Nanobody replacements against a Nitrosomonas phage tail assembly chaperone

The target was a phage tail assembly chaperone from Nitrosomonas, possibly a single domain of it. Its site was mostly helical, with hydrophobic, polar and charged side chains on display.

Target sequence: MFKIEQQKTVIWPVPVSIPRDGGRITRSTFDAEFELLPQNEFTAIYQQDGGNDEDLLRRVLVGWQGVADPDGDPFDYSEERRELLIGIPYVRTALVSAYLDCSFGKAAARKN

Starting nanobody: EVQLVESGGGLVQAGGSLRLSCVASGISVRGRPMAWYRQPPGNERDWVATITSGAKYYADSVKGRFTVSRDNAKNTLYLQMNSLEPEDTATYYCWDIRSDIWGQGTLVTVSS

The predicted pose of the binder on its target:
Amino acid sequence: MFKIEQQKTVIWPVPVSIPRDGGRITRSTFDAEFELLPQNEFTAIYQQDGGNDEDLLRRVLVGWQGVADPDGDPFDYSEERRELLIGIPYVRTALVSAYLDCSFGKAAARKN
Amino acid sequence: EVQLVESGGGLVQAGGSLRLSCVASGISVRGRPMAWYRQPPGNERDWVATITSGAKYYADSVKGRFTVSRDNAKNTLYLQMNSLEPEDTATYYCWDIRSDIWGQGTLVTVSS
Repeated sequence: MFKIEQQKTVIWPVPVSIPRDGGRITRSTFDAEFELLPQNEFTAIYQQDGGNDEDLLRRVLVGWQGVADPDGDPFDYSEERRELLIGIPYVRTALVSAYLDCSFGKAAARKN
Repeated sequence: EVQLVESGGGLVQAGGSLRLSCVASGISVRGRPMAWYRQPPGNERDWVATITSGAKYYADSVKGRFTVSRDNAKNTLYLQMNSLEPEDTATYYCWDIRSDIWGQGTLVTVSS
């Protein structure tokens, strides 16, 4: 009997470029847990009316490690806190970039 | 009816540049999630770049060399490819994520 594996999650580094005064960039990294979607589920995110990058992240971002609030206390994953992170443009860009690289960019590594 | 037509491919020396075009009909490219993929000879399609209403995303292998953009007045998606390498040799496809429609592809050959 052939057994198809269940849907997987992966832990993937998210490099964030944080804008600072004077046009400087601070780089920081945290780990995100992503659910990897089949292509038909991925396209379905954008096929809904108003489907956007936040809707992608609401579907695929299911955990994280190494995030702190401004006081330095752990900012543990929750769906409410996910909404706060994805509302920050440079964090949202970093998360989507990491997901696309994790889900689609690995095809280049397979050539080796 | 949604149609995407790529053009601008050709033979170029390593280190050179090309700009690919993807002319859309049946949809407006404004704010629309669209992507570029490429298929190297004998290999699967690899993700290259994605543009959404809010941001542009690139595979690591092309980051800093390729730029995705659009011209809403011409209803056209572009891929500017600089510092081309032989590994960039592929058929390049434009993809409209919402309609799941692909163009026919345009061949880029990079000679050493």

Numbering is sequential along each chain, not by an antibody scheme. All structures and binding effects here were computed, and however believable, none was measured.

At the start, the binder's CDR3 lay against target Gln39, Phe42, Thr43, Tyr46 and Gln47, with CDR1 also touching Tyr46. CDR2 met target Asp53 and the helix from Thr93 to Leu100, while the framework reached Leu100 and Phe104. Each mutant was made from and compared with the best design so far, called the reference.

1. Binder Trp95 to Thr and Arg98 to Asn, both in CDR3, together ranked lower than the starting design. Trp95 had rested on target Gln39, Phe42 and Thr43, while Arg98 had hydrogen-bonded to target Tyr46 and Gln47. The mutant could not be placed reliably. Both shorter side chains may have lost reach, but their effects could not be separated.

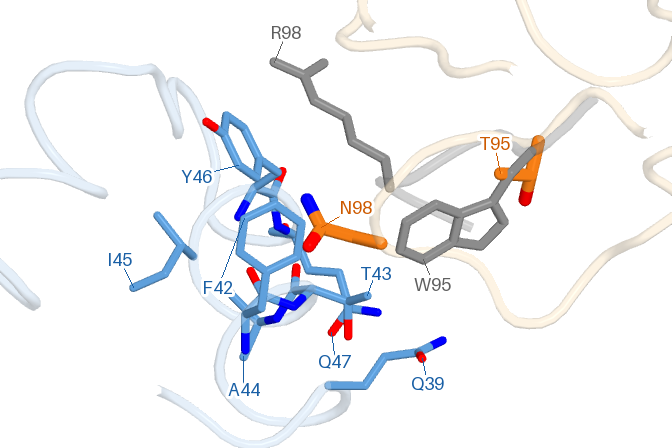
Trp95 to Thr and Arg98 to Asn overlaid on the earlier pose near target Gln39, Phe42, Thr43, Tyr46 and Gln47, with old side chains gray, new ones orange and target residues blue. These views use one predicted model apiece and draw its polar contacts as dashes; the text goes by what most predictions agree on, which may be fewer bonds.

2. Binder Gly54 to Asp, in CDR2, gave a far better predicted binder and became the reference. Glycine had made no lasting contact, whereas aspartate lay against target Asp53 and hydrogen-bonded to its backbone. That fit apparently outweighed the cost of bringing two negative charges close together.

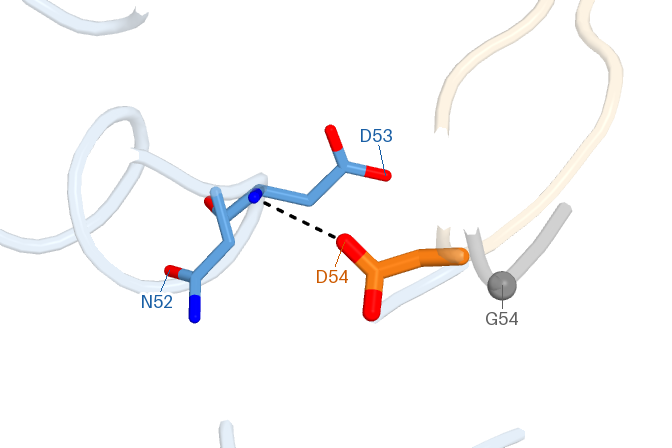
Gly54 to Asp beside target Asn52 and Asp53.

3. Binder Thr52 to Lys with Asp54 to Glu was far inferior by the score. Thr52 had touched target Tyr46 and, like Asp54, hydrogen-bonded to target Asp53. No dependable pose emerged. Lysine might seem a natural partner for an aspartate, but either longer side chain could have disrupted this close fit.

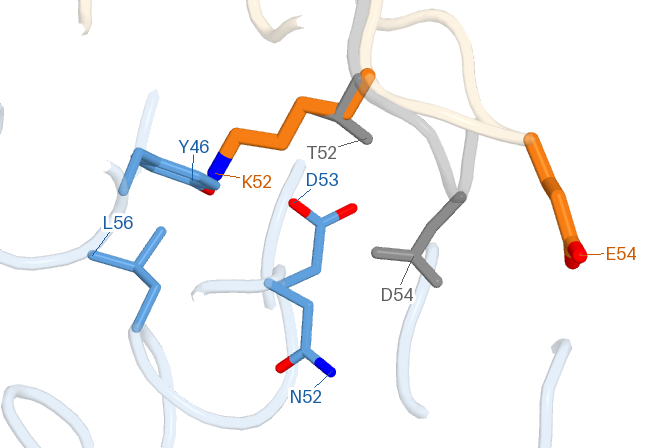
Thr52 to Lys and Asp54 to Glu overlaid on the earlier pose near target Tyr46, Asn52 and Asp53.

4. Binder Arg98 to Lys was predicted to be neutral and was not kept. Lysine lost the hydrogen bond to the backbone of target Tyr46, but still leaned on that residue and kept its own backbone bond to target Gln47. The lost bond therefore seemed dispensable with another long, basic side chain in place.

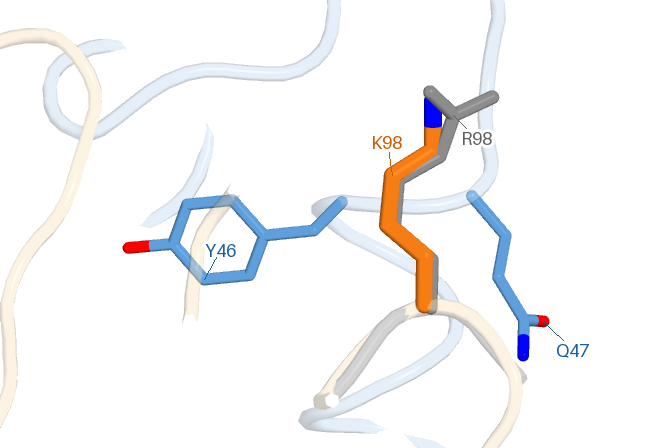
Arg98 to Lys beside target Tyr46 and Gln47.

5. Binder Asp54 to Phe ranked far lower. The ring touched target Asn52, Asp53 and Arg92, but the hydrogen bond to the Asp53 backbone was gone. Extra hydrophobic bulk was probably a poor substitute on such a polar patch.

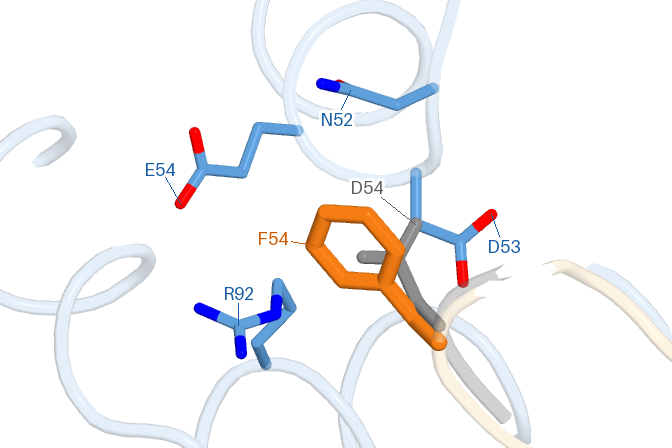
Asp54 to Phe near target Asn52, Asp53 and Arg92.

6. For binder Arg98 to Leu, the predicted effect was strongly negative. Arginine's contacts with target Tyr46 and Gln47 gave way to an uncertain pose. Since lysine had been tolerated, the shorter, branched leucine may have lacked the necessary reach or charge.

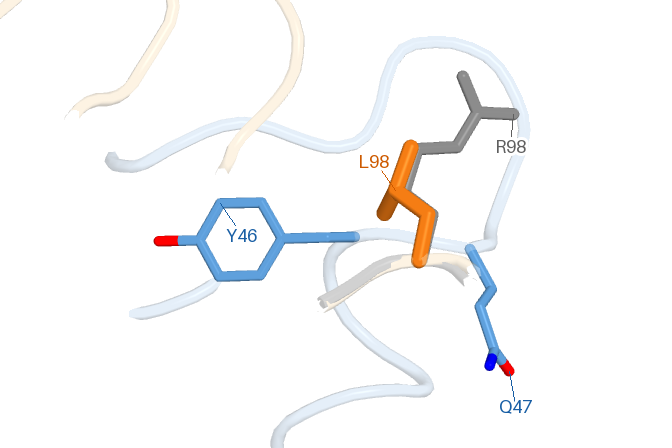
Arg98 to Leu overlaid on the earlier pose beside target Tyr46 and Gln47.

7. Binder Ile97 to Phe, in CDR3, made a much poorer predicted binder. Isoleucine had nestled among target Phe42, Thr43 and Tyr46, and the mutant had no trustworthy placement. Both residues are hydrophobic, so the size or shape of the ring was the likely problem.

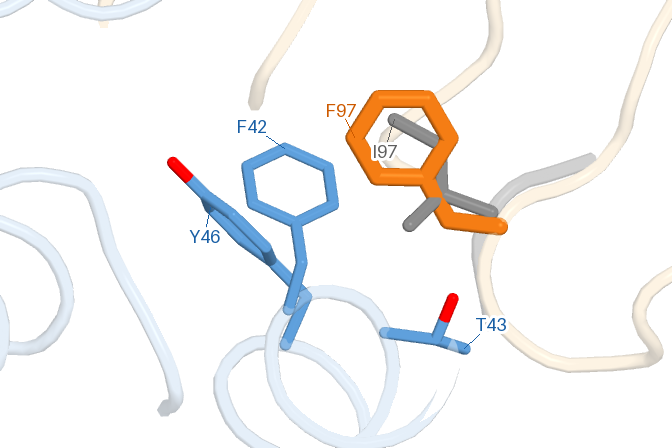
Ile97 to Phe near target Phe42, Thr43 and Tyr46.

8. Binder Arg32 to Ser, in CDR1, ranked about level with the reference, which stayed. Neither residue made a persistent target contact, consistent with a position outside the interface. Elsewhere, binder Trp47 lost touch with target Asp101 at no evident cost.

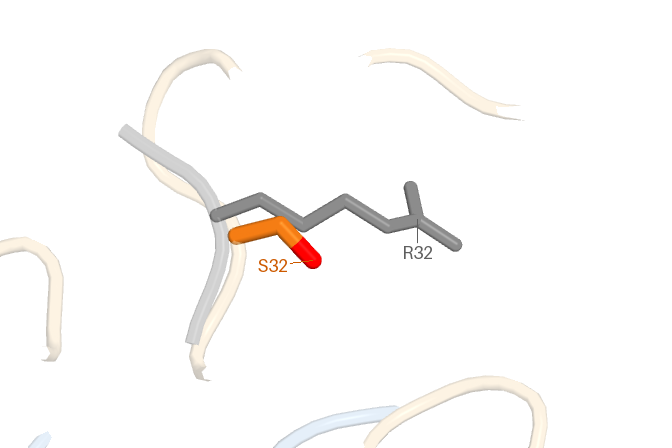
Arg32 to Ser, with no target residue close enough to be drawn.

9. Binder Thr52 to His was predicted to be strongly deleterious. Threonine had fitted against target Tyr46 and Asp53, hydrogen-bonding to the latter, but with histidine the complex could not be modelled with confidence. Together with the earlier lysine mutant, this suggested little room for a larger residue, even a polar one.

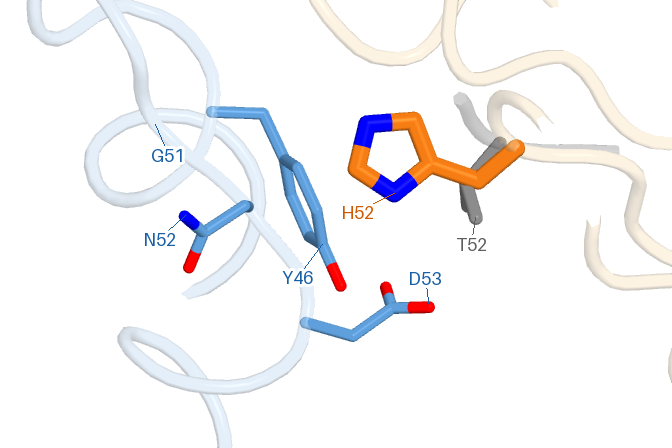
Thr52 to His near target Tyr46, Gly51, Asn52 and Asp53.

10. Binder Asp54 to Ala with Lys56 to Thr was far inferior by the score. Alanine only grazed target Asp53, without the hydrogen bond, and the binder shifted. Position 56 had no stable contact before or after. That made the loss of aspartate the likelier cause, although this pair could not establish it.

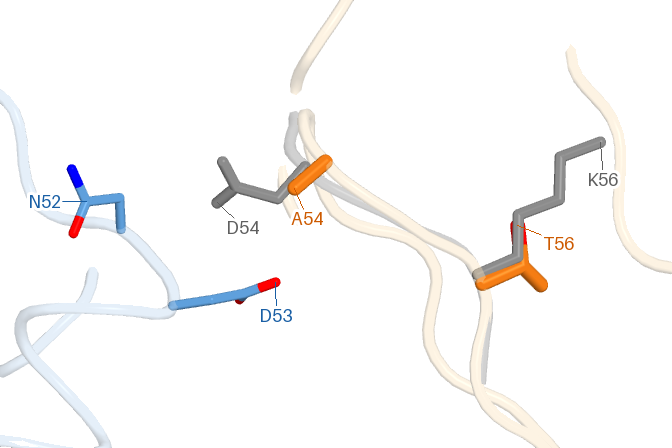
Asp54 to Ala and Lys56 to Thr, with target Asn52 and Asp53.

11. Binder Arg98 to Tyr ranked much lower. The pose became unreliable, so nothing could be said to replace arginine's contacts with target Tyr46 and Gln47. Tyrosine is large and can donate a hydrogen bond, which suggested that the position needed flexibility or positive charge as well.

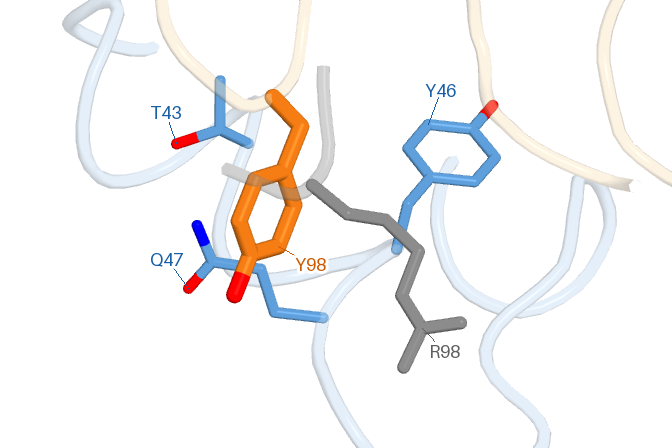
Arg98 to Tyr near target Thr43, Tyr46 and Gln47.

12. For binder Ala55 to Gly, in CDR2, the predicted effect was negligible, and alanine stayed. It had only brushed target Asp53 and Thr93, and glycine still brushed Asp53. In this pose the methyl group apparently had little to do.

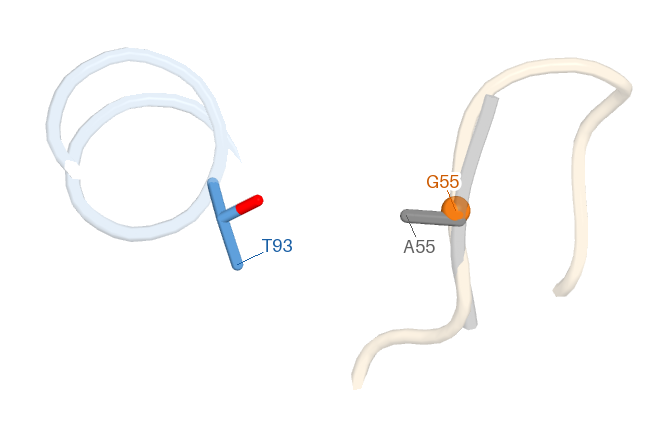
Ala55 to Gly beside target Thr93.

13. Binder Tyr57 to Trp, also in CDR2, gave a far poorer predicted binder. Tyrosine had hydrogen-bonded to target Asp53 and spread across Thr93, Val96, Ser97 and Leu100. Tryptophan yielded no convincing pose, perhaps because its double ring was too large to sit against that helix.

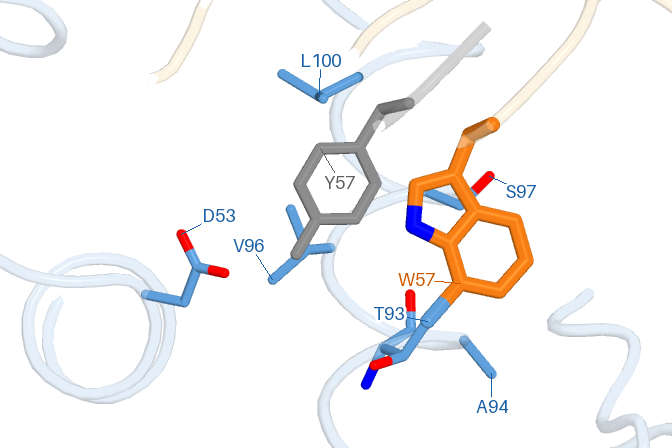
Tyr57 to Trp near target Asp53, Thr93, Val96, Ser97 and Leu100.

14. Binder Tyr57 to Val was superior by the score and became the reference. Valine gave up the hydrogen bond and touched only target Ser97 and Leu100, but the binder moved. Its Ser53 and the backbone of its Asp54 now hydrogen-bonded to target Asp53, and its Asp54 reached target Arg92. Binder Trp47 and Thr50 both lost target Leu100, and Trp47 also lost Asp101. The smaller side chain may have let CDR2 settle more snugly, more than repaying those losses.

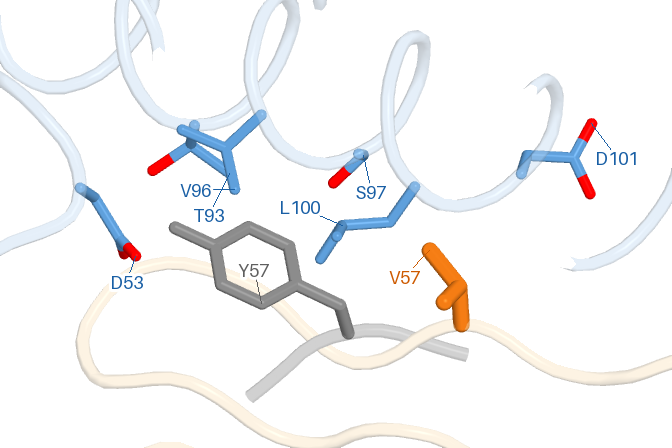
Tyr57 to Val near target Asp53, Thr93, Val96, Ser97 and Leu100.

15. Binder Ala55 to Gly, now on the Val57 background, was predicted to be strongly deleterious. In the shifted pose, alanine had sat against target Val96 and Ser97, which glycine merely skimmed. Binder Val57 also traded target Ser97 for Asp101, and several CDR3 contacts rearranged. The once neutral replacement probably mattered because the methyl group now filled space at the interface.

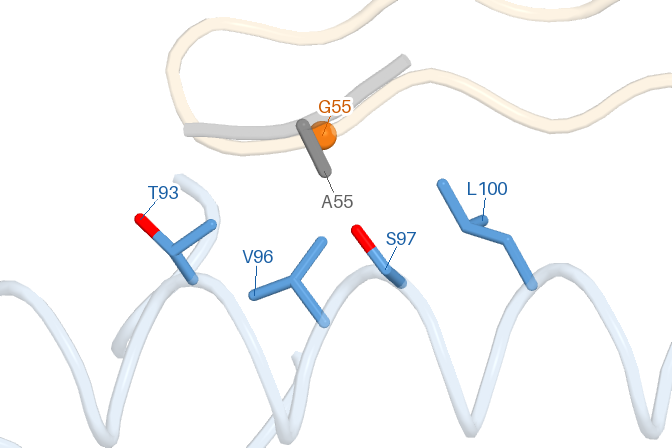
Ala55 to Gly near target Thr93, Val96, Ser97 and Leu100.

16. Binder Arg98 to Lys with Asp100 to Thr, both in CDR3, ranked about the same and was not adopted. Lysine lost arginine's hydrogen bonds to the backbones of target Tyr46 and Gly51, but lay against Tyr46 and Gln47. Threonine met target Thr43, whereas aspartate had hardly reached Gln39, and binder Trp95 lost target Phe104. Gains and losses may have cancelled, or each may have been small.

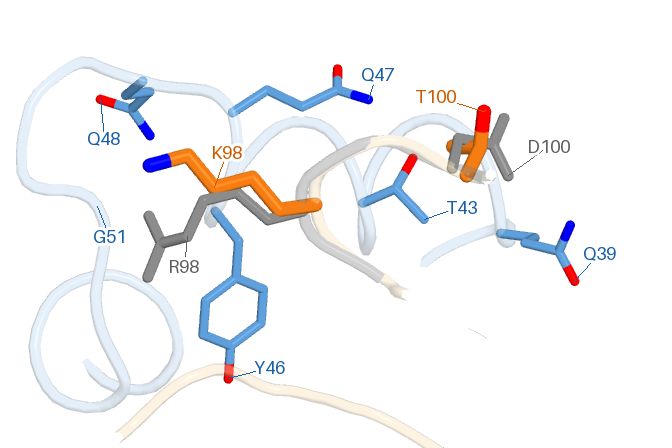
Arg98 to Lys and Asp100 to Thr near target Gln39, Thr43, Tyr46, Gln47 and Gly51.

17. For binder Asp54 to Gly, the predicted effect was strongly negative. Glycine kept the main-chain hydrogen bonds to target Asp53 and Thr93, but lost the side-chain packing and the salt bridge that aspartate made with target Arg92 in this pose. The backbone bonds alone were apparently not enough.

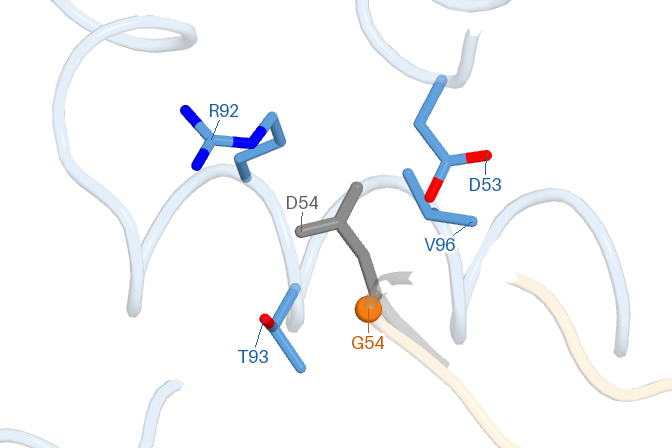
Asp54 to Gly near target Asp53, Arg92 and Thr93.

18. Binder Lys56 to Leu with Asp100 to Thr ranked higher, and both were carried into the new reference. Position 56 remained without a regular contact, while threonine again met target Thr43. Binder Thr50 regained target Leu100, binder Ile97 gained Tyr46, and binder Asp60 was no longer close to the like-charged target Asp101. Binder Trp95 lost target Phe104, and binder Arg98 lost its backbone bond to target Gln47. Neither replacement was tried alone, and the contacts did not reveal which was responsible.

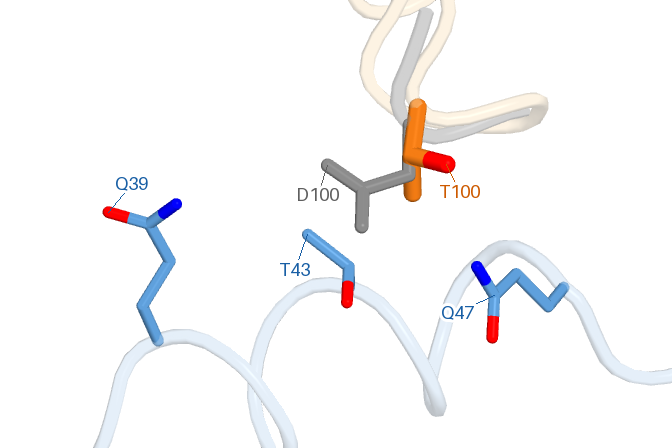
Asp100 to Thr near target Gln39, Thr43 and Gln47.

19. Binder Asp54 to Phe, on this background, was a far poorer predicted binder. The ring still lay against target Asp53 and Arg92, but the Arg92 salt bridge and the backbone bond to target Thr93 disappeared. New contacts from binder Thr50 to target Phe104 and binder Arg98 to target Gln47 did not compensate. As before, this polar patch seemed to prefer a short acid.

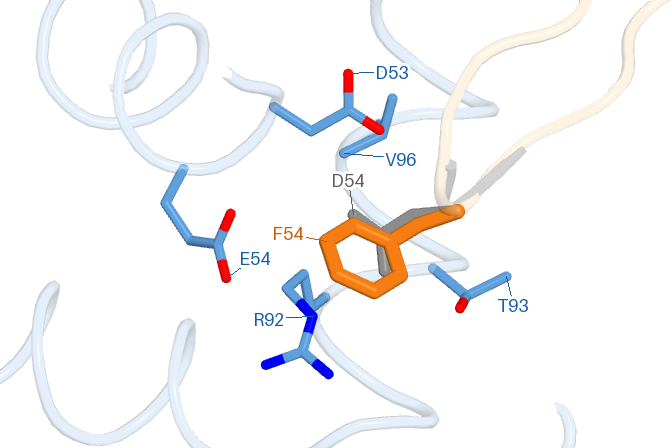
Asp54 to Phe near target Asp53, Arg92 and Thr93.

The best design was mutant 18, carrying Gly54 to Asp, Lys56 to Leu, Tyr57 to Val and Asp100 to Thr. It ranked far higher than the start, with a confidently predicted interface.

Final nanobody: EVQLVESGGGLVQAGGSLRLSCVASGISVRGRPMAWYRQPPGNERDWVATITSDALVYADSVKGRFTVSRDNAKNTLYLQMNSLEPEDTATYYCWDIRSTIWGQGTLVTVSS

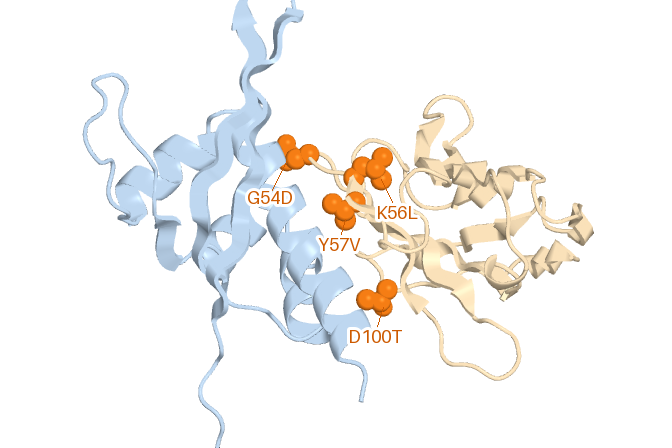
The whole final complex, with the target pale blue, the binder pale orange and the side chains that differ from the start as orange spheres.

In CDR2, the predictions favored compact side chains. Binder Thr52 and Ser53 hydrogen-bonded to target Asp53, and binder Asp54 paired with target Arg92 despite the nearby like charge. Binder Ala55 and Val57 supplied small hydrophobic surfaces against target Val96, Ser97 and Leu100. In the framework, binder Trp47 met target Phe104 and binder Asp46 formed a salt bridge with target Lys111, though neither was varied.

In CDR3, the predictions favored Ile97 against target Phe42, Thr43 and Tyr46, and a long, basic Arg or Lys at binder position 98 beside target Tyr46. Binder Trp95 covered target Gln39 and Thr43 but was never replaced alone, and Leu56 and Thr100 were supported only as a pair.

The binder replacements to avoid, by these predictions, were larger residues at 52, glycine or phenylalanine at 54, tryptophan at 57, phenylalanine at 97, leucine or tyrosine at 98, and glycine at 55 once alanine rested against the target helix.